The starting design is a 63-residue helical minibinder directed at a nucleotidyltransferase from Methylobacteriaceae.

Target sequence: MRHSPMSDPKPMRKARGSPFPDDLTERGVRAFLDRIGGHYPIREVFLFGSRARGTHQADSDADLAIVLDGDSADRSRVSGEMAEIAFDILMETGLLVQALPLWESEWRDTERFPNPLLIESIRRDGARL

Starting binder sequence: MSESAERAERELDELMEEIRTGKVRDVSEFRRRFREIVKANPGVDLEAAKRRFVAAYLELESQ

The two are predicted to dock like this:
């Protein structure tokens, strides 16, 4: 017997169920996040782009924003490390995760990032994971 | 190194050159081409392929 929504409305964070548009996205993104967990000071993660909007094709990338504590650091090194993990996930699942490392300082002040409009779009349309 | 691994390395090197010269600028095209090369060459050296993948990814991200 399933729960009745009339007796206990779901919290807003769970009102829509999964933040993922399909099983492939969920498997690939969860596998990716499990691999980076514990290695970075992650504050927040957002799924963004076409898969967050539900406008994606089957072969679209999965775009993730990985918001790290602190100020910006060596983005190329972190991007490269995350790209190594993305390669493993691509081989395992067929999903390419495009991970964008951001720092809290850029998240709070988008002009510190080279493409502020991208951060603004993630805030507007991204799904917090 | 097997024949399949040698072919994969040659084809990946060609793709890397296309990225460097601007013939391939789109991540989706890179991903499609990369996957096709790996699938066509089951003897591929995955560690070497990973190094090229990361280099290409960073190159495209910087553009």
């Amino acid at each position: 017997m399933r729960h009745s929504p009339m007796s206990d409305p779901k919290p807003m964070r769970k009102a829509r169920g999964s933040p993922f548009p399909d099983d492939l996205t969920e498997r690939g993104v969860r596998a990716f996040l499990d691999r980076i967990g514990g290695h970075y000071p992650i504050r927040e993660v957002f799924l963004f782009g076409s898969r967050a909007r539900g406008t994606h094709q089957a072969d679209s990338d999965a775009d993730l924003a990985i918001v790290l504590d602190g100020d910006s650091a060596d983005r190329s090194r972190v991007s490269g490390e995350m790209a190594e993990i993305a390669f493993d996930i691509l081989m395992e699942t067929g999903l390419l995760v495009q991970a964008l490392p951001l720092w809290e300082s850029e998240w709070r002040d988008t002009e510190r990032f080279p493409n502020p409009l991208l951060i603004e779009s993630i805030r507007r349309d991204g799904a917090r994971l | 190194m097997s024949e399949s691994a040698e072919r994969a390395e040659r084809e990946l090197d060609e793709l890397m050159e296309e990225i460097r010269t601007g013939k391939v600028r789109d991540v989706s095209e890179f991903r499609r081409r990369f996957r096709e090369i790996v699938k066509a060459n089951p003897g591929v050296d995955l560690e070497a392929a990973k190094r090229r993948f990361v280099a290409a990814y960073l190159e495209l991200e910087s553009q």

All structures and effects on binding described here come from computational prediction, not laboratory measurement.

The binder meets the target with its second and third helices. From helix 2, Val27 rests on target Gln98, while Arg31 pairs with target Asp61, hydrogen bonds to the backbone of target Asp59 and lies against target Leu96. Arg35 touches target Leu90.

Binder Phe34, Ala49, Lys50 and Phe53 surround Phe87 on a target helix, and Lys50 also forms a salt bridge with target Asp88. Binder Val54, Tyr57 and Leu58 continue along that helix, covering Ser79, Gly80, Ala83 and Glu84, and binder Glu61 hydrogen bonds to target Ser79.

Each round mutates the best binder so far, called the parent, and is judged against it.

## Round 1

After p.Glu11Gln, p.Val27Ala and p.Ala56Gln, the binder is predicted to hold the target more loosely than the parent does. Positions 11 and 56 make no lasting contact with the target in either form. In helix 2, alanine no longer reaches target Gln98 as Val27 does. That gap is a plausible cause, although the other mutations could affect the binder's fold. The starting design remains the parent.

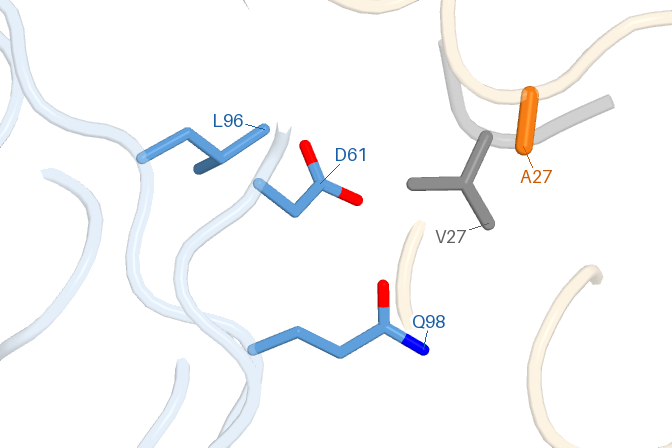
The p.Val27Ala site near target Asp61, Leu96 and Gln98, with the old side chain in gray, the new one in orange and target residues in blue. Here and below, any dashes link polar atoms that lie close in one sampled model; the discussion ignores those that don't recur across predictions.

## Round 2

The variant with p.Leu12Ile, p.Val27Thr and p.Arg35Tyr is predicted to bind far more tightly than the parent. Threonine resembles valine in size but has a hydroxyl, turning simple packing against target Gln98 into a hydrogen bond. Tyr35 keeps the contact with target Leu90 and extends it to Met91 and Gly94, a largely nonpolar patch that probably suits a ring better than a charged side chain. Position 12, in helix 1, stays off the interface.

Binder Arg32 also gains a salt bridge with target Asp59, and Arg31 a hydrogen bond to the backbone of target Val97. No mutation can be credited alone, and all three are carried forward.

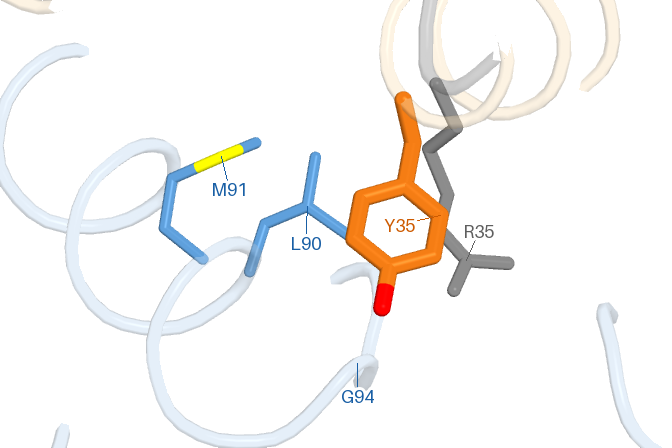
The p.Arg35Tyr site with target Leu90, Met91 and Gly94.

## Round 3

With p.Arg31Phe, p.Arg32His, p.Val54Ile and p.Leu58Gln, predicted binding deteriorates. Phe31 touches target Leu96 but loses Val97 and Gln98. His32 exchanges the salt bridge with target Asp59 for a backbone hydrogen bond. In helix 3, Ile54 keeps target Glu84 but leaves Gly80 and Ala83, and Gln58 trades packing on target Ser79 and Gly80 for a hydrogen bond to the Ser76 backbone. The new bonds apparently do not repay these losses, and the parent is retained.

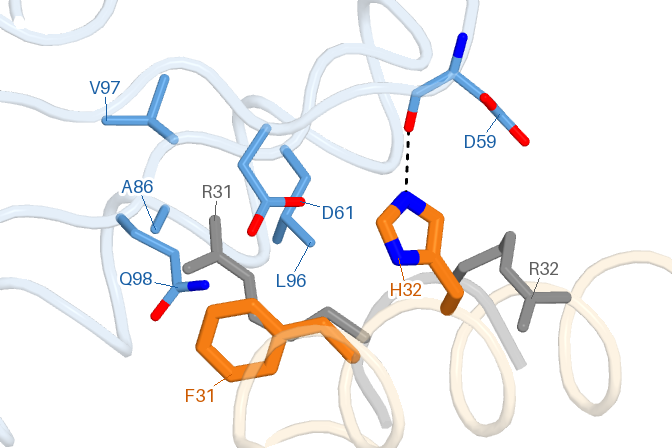
The p.Arg31Phe and p.Arg32His sites near target Asp59, Asp61, Leu96, Val97 and Gln98.

## Round 4

The predicted effect of p.Ala8Gly on binding is positive. Neither residue at this helix 1 position makes steady contact with the target, so any influence is presumably indirect. Binder Ser28 gains a hydrogen bond to target Asp61 and Arg31 gains one to target Gln98, while Thr27 and Glu61 of the binder lose theirs. This exchange does not clearly explain the gain, especially as glycine usually destabilizes helices. The variant becomes the parent.

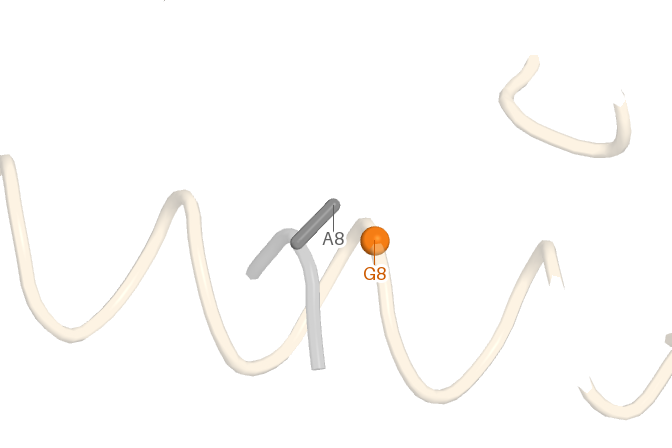
The p.Ala8Gly site, with no target residue close enough to be drawn.

## Round 5

After p.Leu46Tyr, p.Lys50Asp, p.Phe53Asn and p.Glu61Arg, the modelled hold on the target is far looser than the parent's. The variant cannot be placed reliably, so only the old contacts guide interpretation. Lys50 lies across target Glu84 and Phe87 and pairs with Asp88; aspartate would bring a negative charge to this acidic stretch. Asparagine removes the ring that Phe53 sets against target Phe87 and Leu90. Binder Leu46 and Glu61 only graze the target. The parent stands.

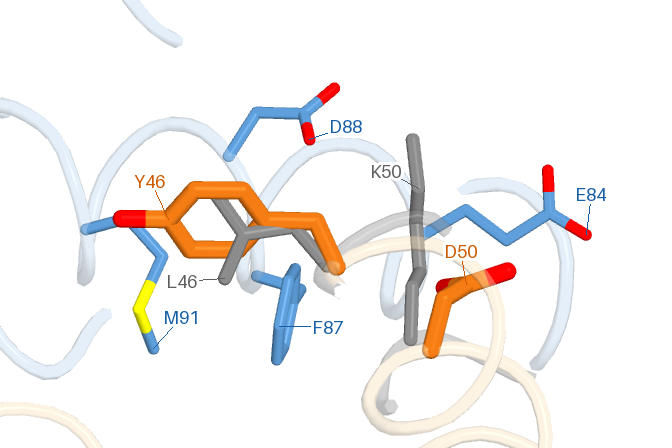
The p.Lys50Asp and p.Leu46Tyr sites, overlaid on the parent's pose, with target Glu84, Phe87, Asp88 and Met91.

## Round 6

The variant with p.Phe34Leu, p.Leu46Val, p.Phe53Leu and p.Tyr57Arg is expected to bind much less tightly than the parent. Leu34 still meets target Phe87, and position 46 still only brushes it. Leu53 keeps target Phe87 and picks up Glu84 but loses Leu90. Arg57 hydrogen bonds to target Ser76, abandoning the tyrosine's contacts with target Ala83 and Gln98.

Reduced aromatic coverage from helix 3 may be responsible, together with a new, repulsive approach of binder Glu47 to target Asp88. None of these mutations is kept.

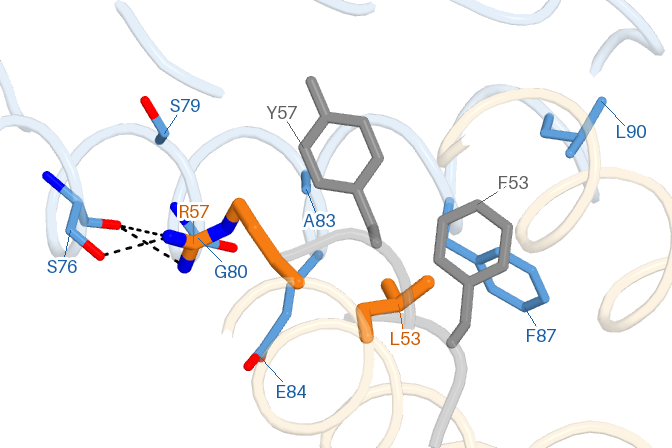
The p.Phe53Leu and p.Tyr57Arg sites with target Ser76, Ala83, Glu84, Phe87 and Leu90.

## Round 7

With p.Lys50Pro alone, predicted binding deteriorates sharply, and no dependable complex emerges. Lysine offers a hydrocarbon stem to target Phe87 and a positive tip to target Asp88. Proline cannot reproduce either reach and, lacking a backbone NH, may also distort helix 3. Lost contacts and a damaged helix cannot be told apart here. The parent keeps Lys50.

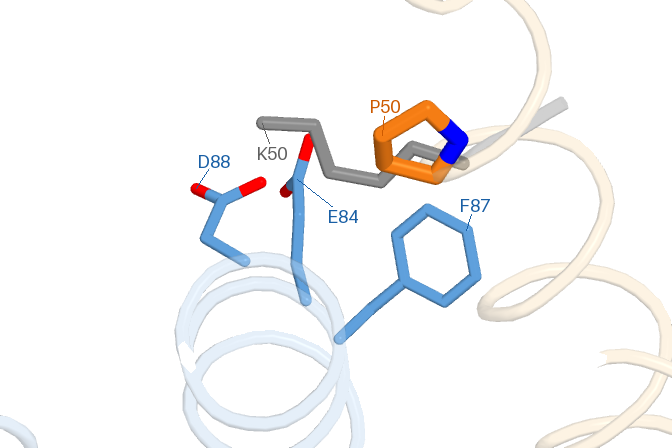
The p.Lys50Pro site with target Glu84, Phe87 and Asp88.

## Round 8

The computed effect of p.Arg31Glu, p.Phe34Leu and p.Leu58Pro on binding is strongly negative. Glu31 touches target Leu96 but lacks the arginine's salt bridge to Asp61 and its hydrogen bonds to Val97 and Gln98. It also brings negative charge near the target's acidic loop. Leu34 preserves contact with target Phe87, whereas Pro58 leaves target Ser79 and Gly80 and may disturb helix 3. Charge reversal and proline are both reasonable suspects, and the parent is unchanged.

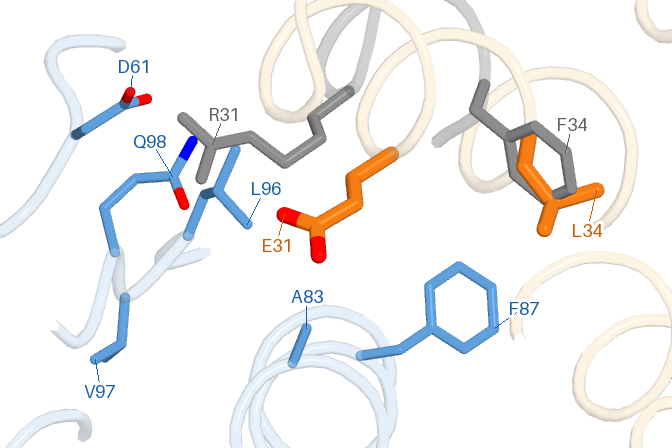
The p.Arg31Glu and p.Phe34Leu sites with target Asp61, Phe87, Leu96, Val97 and Gln98.

## Round 9

After p.Arg31Gln, the binder is predicted to hold on about as tightly as the parent does. Glutamine lies against target Leu96 and gives up the arginine's bonds to Asp61, Val97 and Gln98. Binder Arg32 also loses its salt bridge with target Asp59. Because this mutation stands alone, it suggests that the polar network of Arg31 is dispensable, perhaps because water competes well for the same partners. The parent is retained.

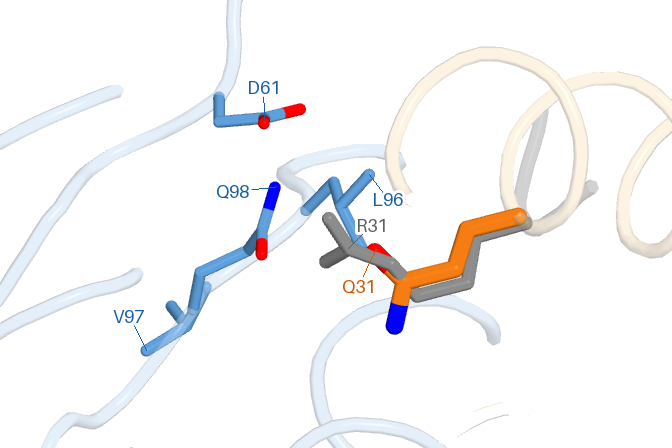
The p.Arg31Gln site with target Asp61, Leu96, Val97 and Gln98.

## Round 10

The variant with p.Leu46Phe, p.Lys50Ile, p.Phe53Gln and p.Glu61Gln is predicted to bind far less tightly than the parent. Its position on the target is uncertain. Ile50 is nonpolar but cannot pair with target Asp88, and Gln53 replaces an aromatic neighbor of target Phe87 and Leu90 with a polar one. These changes seem likelier causes than those at the marginal positions 46 and 61. The variant is set aside.

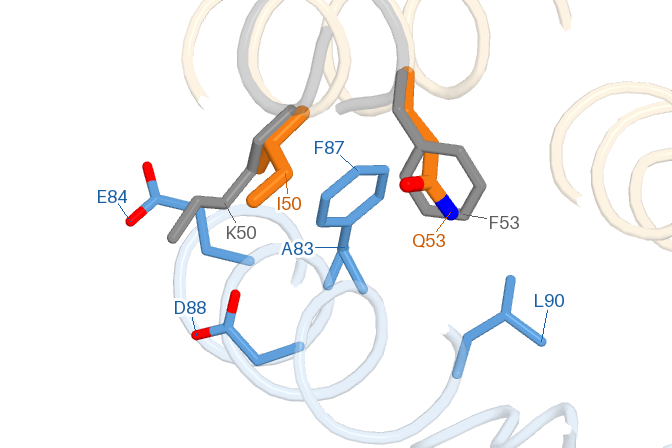
The p.Lys50Ile and p.Phe53Gln sites, overlaid on the parent's pose, with target Glu84, Phe87, Asp88 and Leu90.

## Round 11

With p.Arg32Lys, predicted binding holds steady. Lysine preserves the packing and salt bridge with target Asp59, loses the hydrogen bond to its backbone and adds contact with target Leu96. Hydrogen bonds from binder Ser28 and Arg31 also lapse. Either long, positive side chain appears adequate beside this acidic loop, and Arg32 stays in the parent.

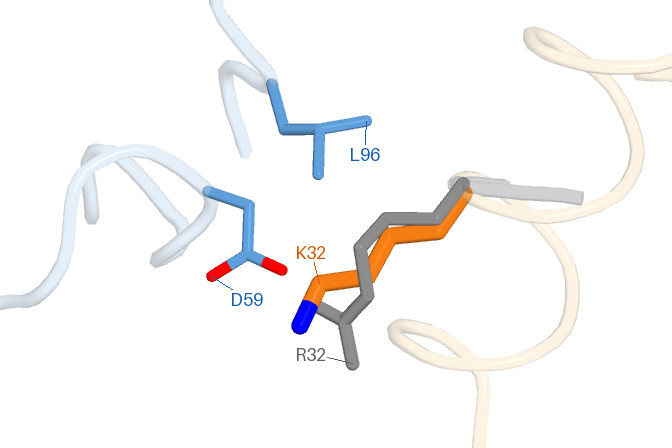
The p.Arg32Lys site with target Asp59 and Leu96.

## Round 12

The modelled effect of p.Arg31Met, p.Arg32Glu and p.Leu58Phe on binding is strongly negative. Met31 rests on target Leu96 without the arginine's polar bonds, a loss already tolerated with glutamine. Glu32, however, replaces attraction to target Asp59 with repulsion, making it the leading suspect. Phe58 keeps target Ser79 and Gly80 and adds Ser76, but binder Val54 loses target Gly80, possibly through crowding. The parent stands.

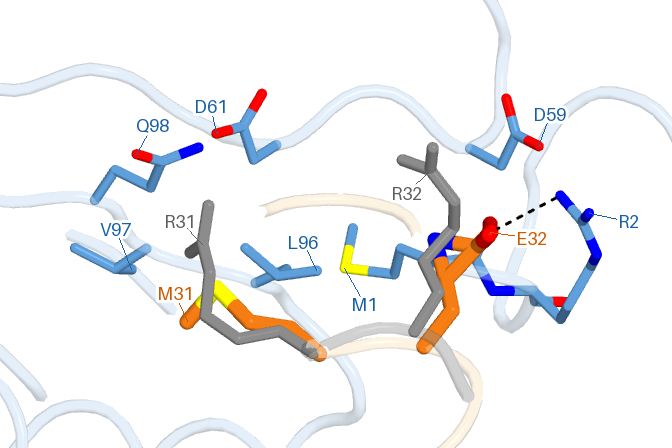
The p.Arg31Met and p.Arg32Glu sites with target Asp59, Asp61, Leu96, Val97 and Gln98.

## Round 13

After p.Ser28Glu, p.Tyr35Phe, p.Leu46Trp and p.Val54Gln, the expected grip on the target is much weaker than the parent's. No trustworthy arrangement is found, so explanations are tentative. Glu28 would put a negative charge where serine hydrogen bonds to target Asp61. Gln54 is long and polar where valine fits against target Gly80, Ala83 and Glu84. Trp46 adds bulk near target Phe87, while Phe35 removes only a hydroxyl. None is carried forward.

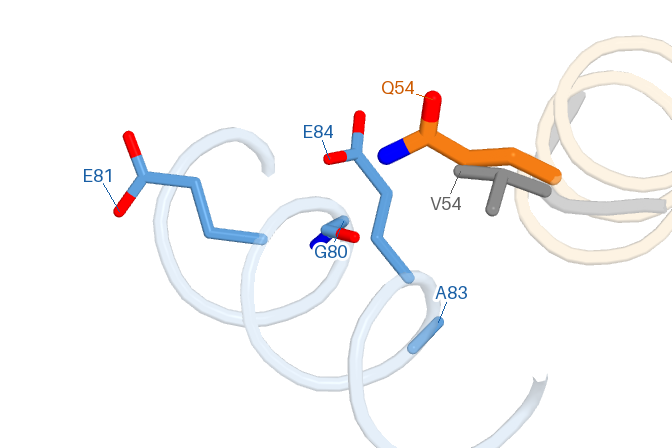
The p.Val54Gln site, overlaid on the parent's pose, with target Gly80, Glu81, Ala83 and Glu84.

## Round 14

The variant with p.Arg32Thr, p.Leu58Glu and p.Glu61Ile is computed to bind far less tightly than the parent. Short, neutral Thr32 scarcely reaches target Asp59 and forms no salt bridge. Glu58 hydrogen bonds to the backbone of target Gly80 but gives up the leucine's packing there and on Ser79. Ile61 remains peripheral. Lost charge pairing and lost nonpolar cover probably both contribute, and the parent is kept.

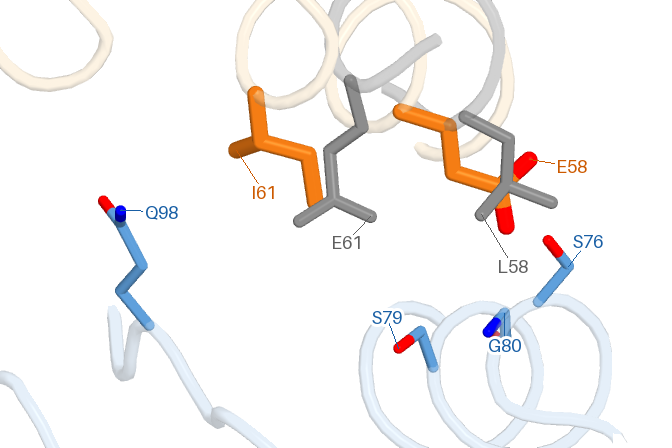
The p.Leu58Glu and p.Glu61Ile sites with target Ser76, Ser79, Gly80 and Gln98.

## Round 15

With p.Lys50Trp, p.Phe53Tyr, p.Leu58Ile and p.Glu61Asp, predicted binding deteriorates severely, leaving no reliable model of the complex. Trp50 removes the positive partner of target Asp88 and could crowd target Phe87. Tyr53 would add a hydroxyl near nonpolar target Phe87 and Leu90. The mutations at 58 and 61 are chemically conservative, but their effects cannot be separated. The parent is unchanged.

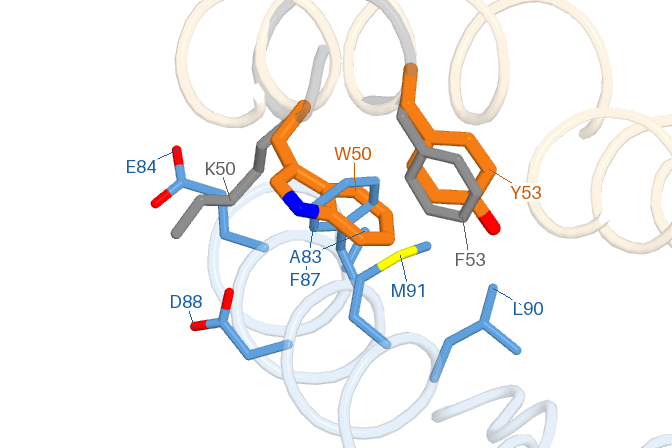
The p.Lys50Trp and p.Phe53Tyr sites, overlaid on the parent's pose, with target Glu84, Phe87, Asp88 and Leu90.

## Round 16

The predicted effect of p.Arg31Met, p.Phe34Val, p.Ala56Gly and p.Glu61Leu on binding is positive. Met31 replaces the arginine's polar bonds with packing against target Leu96 and Gln98. Unlike in round 12, binder Arg32 is present, and it moves its salt bridge from target Asp59 to Asp61. Binder Thr27 regains its hydrogen bond to target Gln98.

Val34 only skims target Phe87, while binder Ala49 settles against that ring. Position 56 stays off the interface and position 61 at its edge. The gain may reflect this rearrangement as a whole, with no mutation isolated. All four are kept.

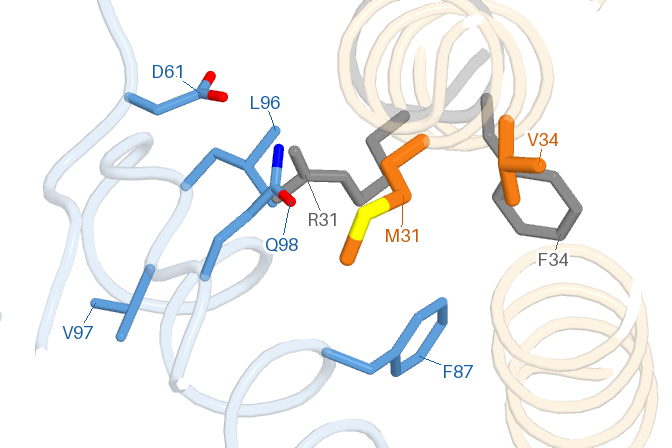
The p.Arg31Met and p.Phe34Val sites with target Asp61, Phe87, Leu96, Val97 and Gln98.

## What the predictions favor

The round 16 variant is the best design overall. It combines the mutations of rounds 2, 4 and 16, has a confidently modelled interface and is predicted to bind far more tightly than the starting design.

Final binder sequence: MSESAERGEREIDELMEEIRTGKVRDTSEFMRRVYEIVKANPGVDLEAAKRRFVAGYLELLSQ

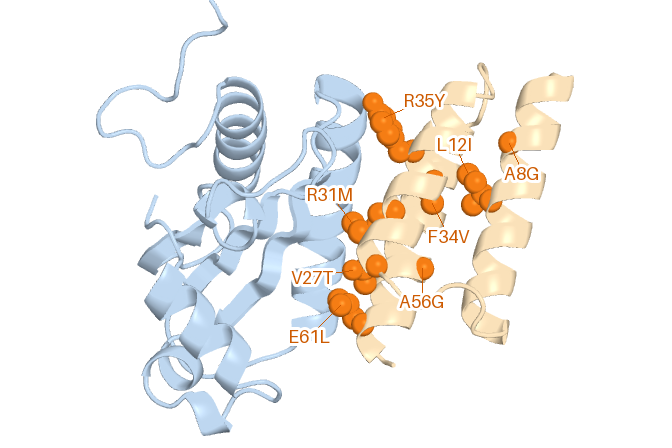
The final complex, with the target in pale blue, the binder in pale orange and side chains that differ from the start as orange spheres.

On binder helix 3, the predictions favor Lys50 beside target Phe87 and Asp88, and Phe53 against target Phe87 and Leu90. Compact Val54, aromatic Tyr57 and nonpolar Leu58 cover the target helix from Ser79 to Glu84. Every variant altering these five positions has weaker predicted binding, although only p.Lys50Pro is tested alone.

On helix 2, they favor arginine or lysine at 32 for target Asp59 and Asp61, small hydroxyl side chains at 27 and 28 for target Gln98 and Asp61, and tyrosine at 35 over target Leu90, Met91 and Gly94. Position 31 can be neutral, with glutamine or methionine lying on target Leu96, and position 34 need not be aromatic.

The changes to avoid are acidic side chains facing the target's aspartates, proline in helix 3, and polar replacements for the nonpolar residues that cover the target helix, even when they offer a new hydrogen bond.